The target is a winged helix-turn-helix transcriptional regulator from Paenibacillus, possibly just one domain of it.

Target sequence: MGKTEYRCLVDAALEVIGAKWKPLIIHQLCRRPRRFRELERAVPFITRKMLVQHLRELEAHGIVHRKIIPAKPVLVEYSITDYGTTLYPVLQQLSDWGRQHLERDGEG

Starting binder: MAKISKEQQKRMARFGFDLLMKAAYDYLDEEIKKGNPEAGLAKTRQMIAETRAWLKKQVEEIENAN

Computed backbone of the complex, before any changes:
Amino acid sequence: MGKTEYRCLVDAALEVIGAKWKPLIIHQLCRRPRRFRELERAVPFITRKMLVQHLRELEAHGIVHRKIIPAKPVLVEYSITDYGTTLYPVLQQLSDWGRQHLERDGEG
Amino acid sequence: MAKISKEQQKRMARFGFDLLMKAAYDYLDEEIKKGNPEAGLAKTRQMIAETRAWLKKQVEEIENAN
């Protein structure tokens, strides 16, 4: 249960995608499922601590699925959920708007 | 998955490139605030080179995917 009865729609979206590395994590998992170390190598400059934290948050929001594969040693695989894929066009539209905004300022 | 086109994936890779470039310059700004401008610049140049290599590799992997 949340702390208040009201929650701004924009704040809800930014909670999911507003952290520095979450868009890159989403991008990599939209391409294919990946193990933790594969993600770590696929997202430059991210620390292990930040990757763990972001994956936990994305899992809690239903964006990422964590699968435990019974092997020796145990393997953990992350994948994007169907719900998570809906964020892909949102991120692209945000980027497109930002690019157009900067070009407008430069002409202007 | 299969519904995300190669072109959409490349556009997202370029979005990722922009975020990584921002990370490099944010790092430089923090190092300048700490009084380490020369070391900060040297590392930032390395981060920028790594970011360019990352984008090239992302685009190649996207183009070569089935």

All structures and effects described here come from a prediction model rather than experiment, and real binding may differ.

## Mutant 1: Q9->L and M12->G

Together, Q9->L and M12->G rank better than the starting binder and become the reference. In the first helix, Q9 rested on target R31; leucine also reaches C30 and Y88, plausibly suiting their nonpolar surfaces. M12 lay against target H27, Y88, L91 and Q92, whereas glycine only grazes this patch. Less bulk may let the helix settle closer, but neither mutation is tested alone.

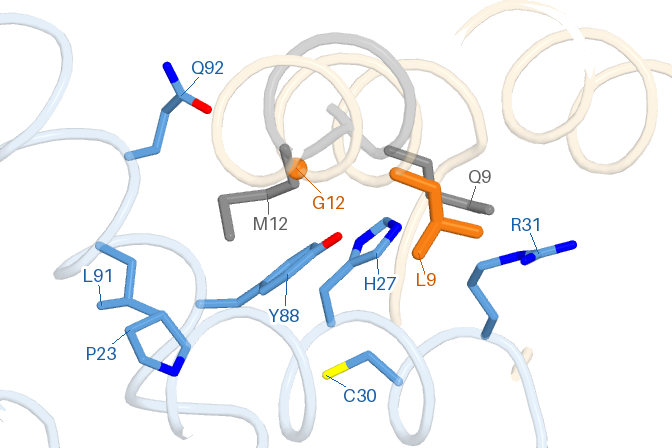
Q9->L and M12->G near target H27, C30, R31 and Y88, with old side chains gray, new ones orange and target residues blue. Dashes in these pictures mark polar contacts in a single prediction; only those that persist from model to model count as bonds in the text.

## Mutant 2: A23->K and E50->F

The predicted effect of A23->K with E50->F is negative. Lysine keeps alanine's contact with target W21 but adds the like-charged K20. In the second helix, phenylalanine extends E50's packing from target F45 to P44, while binder L20 loses target W21. Either charge repulsion or crowding could be responsible.

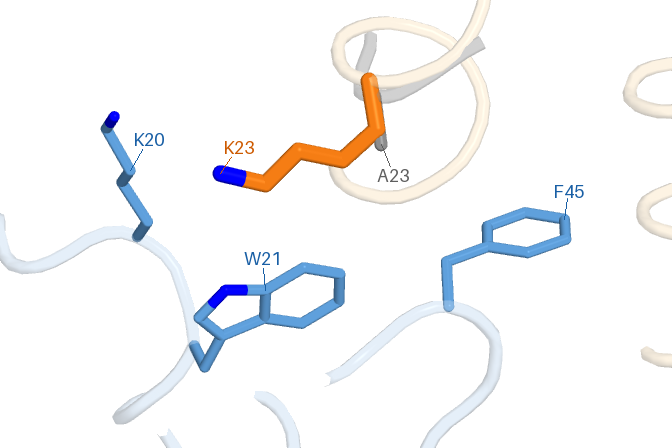
A23->K with target K20, W21 and F45.

## Mutant 3: G12->I and Q58->V

G12->I with Q58->V ranks far worse. The model cannot place this binder reliably, so its contacts are unknown. Isoleucine puts branched bulk where glycine had none, and valine cannot make Q58's hydrogen bonds to target H27, Q28 and R31. Either might disrupt the fit.

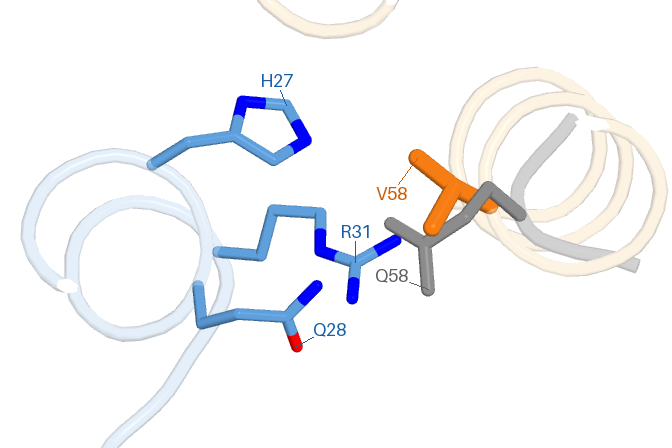
Q58->V with target H27, Q28 and R31.

## Mutant 4: K3->R and R11->Q

K3->R and R11->Q are predicted to be neutral, and the reference stays. Neither residue at loop position 3 touches the target consistently, and glutamine at 11 leans on target Q92 as arginine did. A positive charge at 11 seems dispensable.

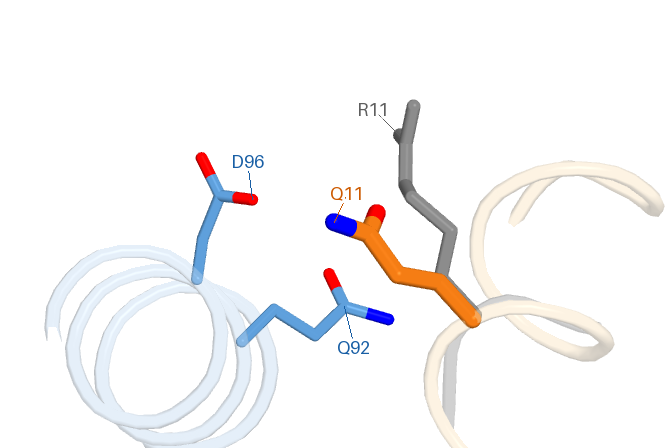
R11->Q with target Q92 and D96.

## Mutant 5: Q58->H

Q58->H is predicted to weaken binding. Histidine retains hydrogen bonds to target H27 and R31 and lies against R31, but loses Q28. Binder I4 and R11 also lose packing, and W54 loses its hydrogen bond to the backbone of target A42. The rigid ring may fit this polar cluster less well than a flexible chain.

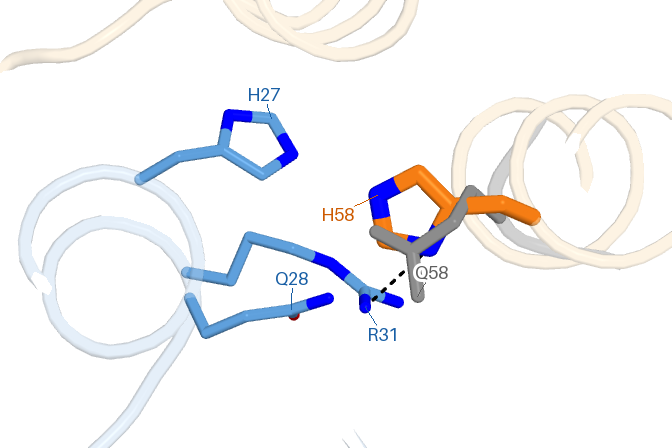
Q58->H with target H27, Q28 and R31.

## Mutant 6: Q58->E

Q58->E is predicted to strengthen binding and joins the reference. Glutamate keeps the hydrogen bonds to target H27 and Q28, and now packs against R31 and forms a salt bridge with it. Because the shape hardly changes, the gain probably comes from placing a negative charge beside the arginine.

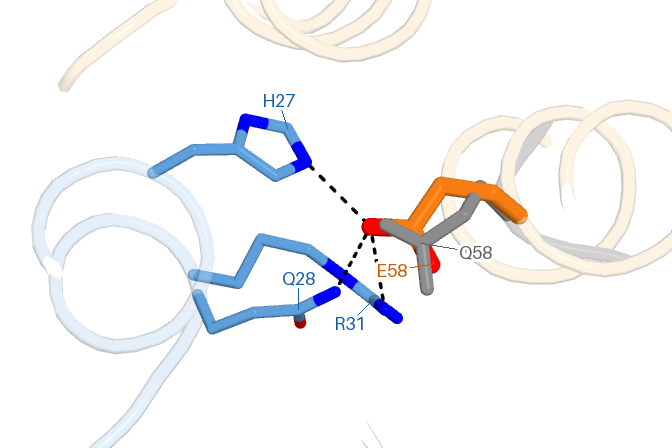
Q58->E with target H27, Q28 and R31.

## Mutant 7: E58->Y and I62->L

E58->Y with I62->L is predicted to be severely damaging, leaving the binder's placement uncertain. Tyrosine replaces the charged partner of target R31 with a large ring, a plausible cause. However, I62 also rested on R31, so its replacement may contribute.

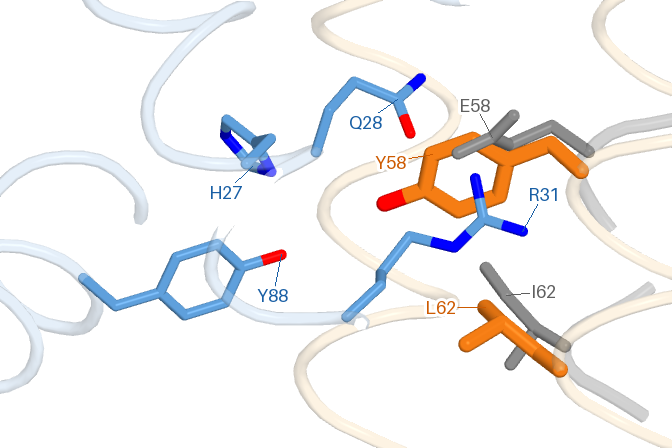
E58->Y and I62->L with target H27, Q28, R31 and Y88.

## Mutant 8: A13->L and E50->I

The mutant carrying A13->L and E50->I ranks worse. Leucine presses on target H27, which alanine only brushed, and isoleucine keeps E50's contact with F45. Binder L9 gains a backbone hydrogen bond to target Y88, but F15 loses target S95 and E58 no longer packs on R31. Bulk at 13 may shift the helices, although this is also the second unfavorable pair with a hydrophobic residue at 50.

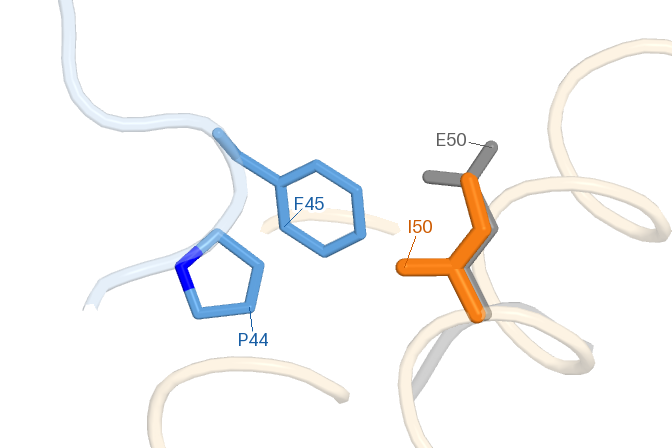
E50->I with target P44 and F45.

## Mutant 9: A2->R and Q8->E

A2->R with Q8->E is predicted to be advantageous, and both enter the reference. Alanine had no lasting contact, whereas arginine hydrogen-bonds to the backbone of target T85. Binder M1 now packs on target I80 and T81 and makes a backbone hydrogen bond to D82. Position 8 trades a backbone hydrogen bond to target Q92 for packing on Y88, and binder R11 loses its salt bridge to D96. Anchoring the N-terminus may outweigh these losses, though the credit cannot be divided between the mutations.

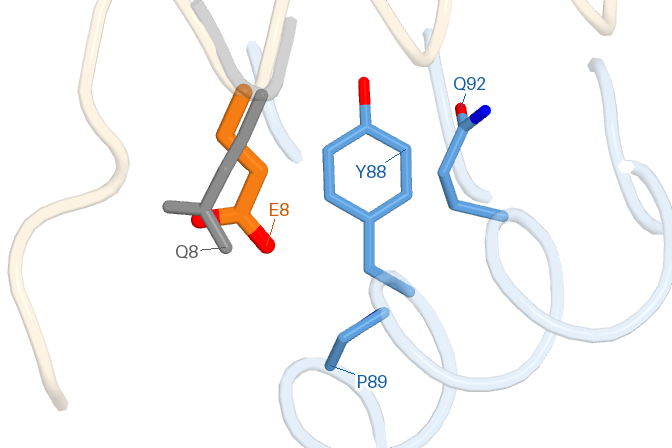
Q8->E with target Y88, P89 and Q92.

## Mutant 10: Y27->D and P37->V

Y27->D and P37->V leave the ranking about the same and are not kept. Neither position engages the target steadily, before or after. Binder M1 loses target T81 at no evident cost.

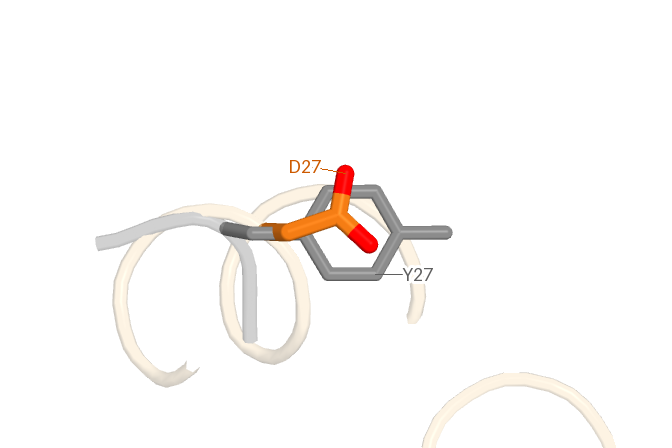
Y27->D, with no target residue close enough to draw.

## Mutant 11: A23->K and Y27->D

A23->K with Y27->D is predicted to be tolerated, leaving the reference unchanged. Lysine still touches target W21 and sits near the positive K20, while position 27 stays off the interface. This points toward E50->F as the problem in mutant 2, although the reference has changed since then.

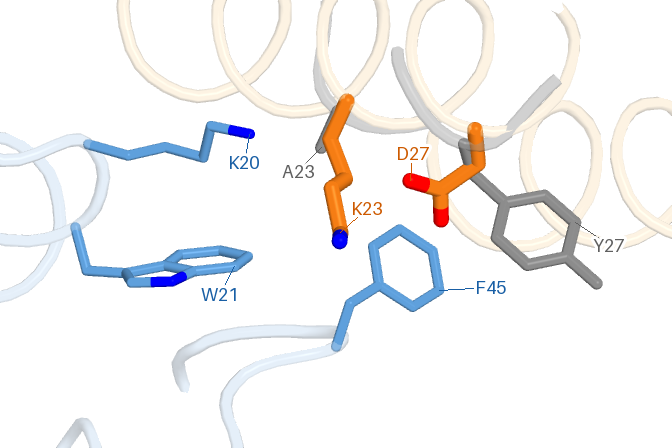
A23->K and Y27->D with target K20, W21 and F45.

## Mutant 12: F15->L

The predicted effect of F15->L is neutral, so phenylalanine stays. Leucine keeps target L91 and S95 but gives up P23, while binder R2 gains packing on target T85. An aromatic ring appears unnecessary here.

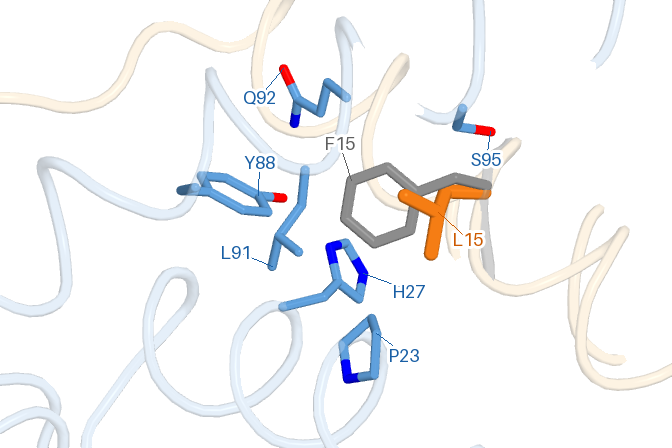
F15->L with target P23, H27, Y88, L91, Q92 and S95.

## Mutant 13: F15->H

F15->H also ranks about level with the reference and is not adopted. Histidine leaves target P23 and L91, lies against Q92 and S95, and hydrogen-bonds to D96. The polar contact may make up for the lost hydrophobic packing.

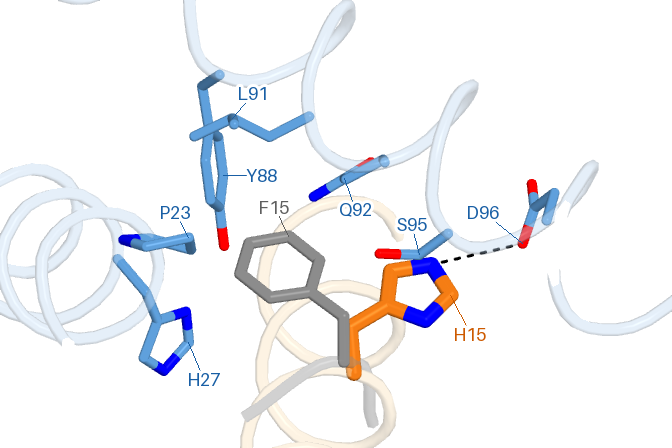
F15->H with target P23, L91, Q92, S95 and D96 among the residues drawn.

## Mutant 14: P37->V

P37->V alone is predicted to be neutral and is not retained. Neither proline nor valine at this second-helix position holds a contact with the target, consistent with mutant 10.

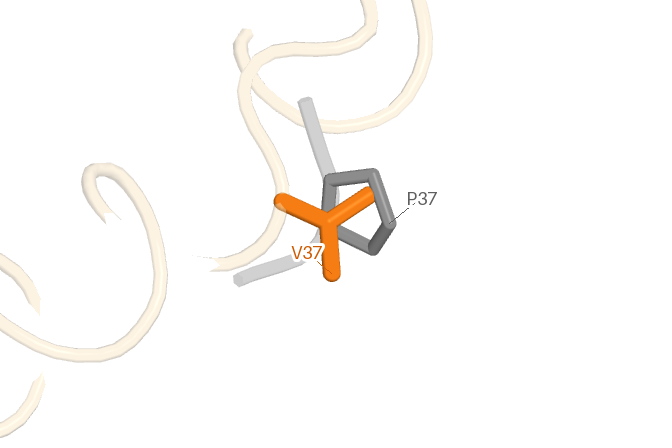
P37->V, with no target residue near enough to show.

## Mutant 15: L55->Y and E58->Q

L55->Y with E58->Q is predicted to be deleterious. Position 55 makes no stable target contact with either residue. Glutamine hydrogen-bonds to target H27, Q28 and R31 but forfeits the salt bridge. Binder L19 loses target W21, I62 loses R31, and R14 approaches the like-charged R99. Reversing mutant 6 probably explains the drop, though tyrosine could contribute.

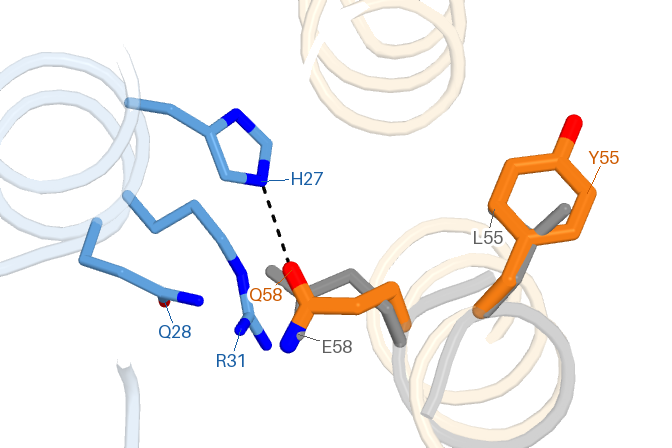
L55->Y and E58->Q with target H27, Q28 and R31.

## Mutant 16: I4->T and F15->W

Combining I4->T and F15->W has a negative predicted effect. Threonine keeps target Y88 but loses isoleucine's contact with C30, and binder R2 loses its hydrogen bond to T85. Tryptophan keeps target P23 and L91, exchanging S95 for H27 and Y88. A loosened N-terminal loop or an oversized ring could each be the cause.

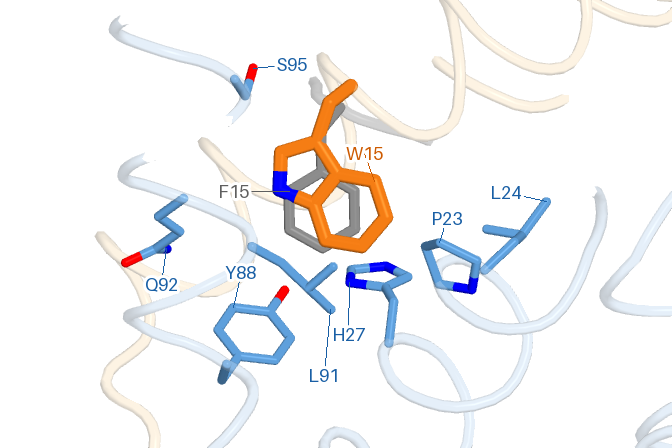
F15->W with target P23, H27, Y88, L91 and S95 among the residues drawn.

## Mutant 17: M47->L

M47->L ranks worse. Leucine still meets target F45, but binder W54 loses its hydrogen bond to the A42 backbone, as in mutant 5. Binder M1 also loses target T81, though neutral mutants share that loss. Methionine's flexible, unbranched chain may position the second helix better.

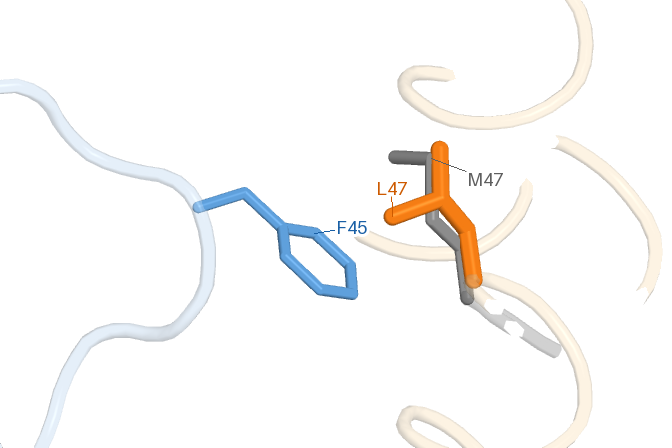
M47->L with target F45.

## What the target wants from a binder

The best design is mutant 9, carrying A2->R, Q8->E, Q9->L, M12->G and Q58->E. It ranks far better than the start, and its interface is predicted with confidence.

Final binder: MRKISKEELKRGARFGFDLLMKAAYDYLDEEIKKGNPEAGLAKTRQMIAETRAWLKKEVEEIENAN

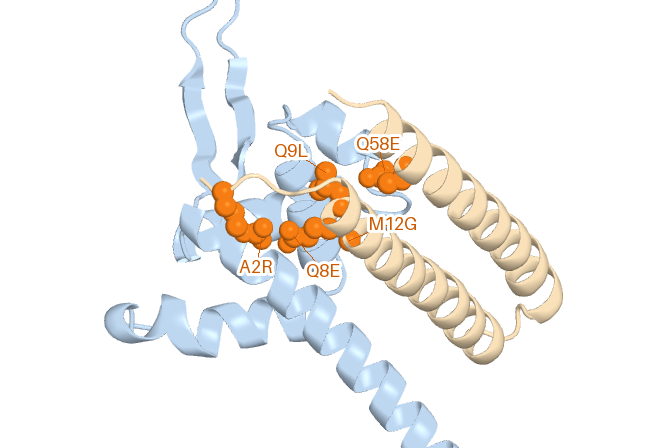
The final complex, with the target pale blue, the binder pale orange and side chains that differ from the start as orange spheres.

The predictions most clearly favor glutamate at binder position 58, facing target H27, Q28 and R31, with binder E61 and I62 also engaging R31. Glutamine and histidine rank lower there, and the pairs containing valine or tyrosine rank far lower.

They also favor hydrophobic cover on two patches. Binder I4 and L9 meet target C30 and Y88, while L19, L20, M47 and W54 spread over target W21, P23, L24, P44 and F45. Methionine is preferred to leucine at 47; L19, L20 and W54 were never varied. At the edges, binder M1 and R2 hold the target around I80 to T85, E8 rests on Y88, and D18 pairs with R99.

Binder position 15 accepts phenylalanine, leucine or histidine, and positions 3, 11, 23, 27 and 37 appear permissive. On evidence from paired mutations only, the predictions favor keeping 12 and 13 small and avoiding hydrophobic residues at 50, threonine at 4 and tryptophan at 15.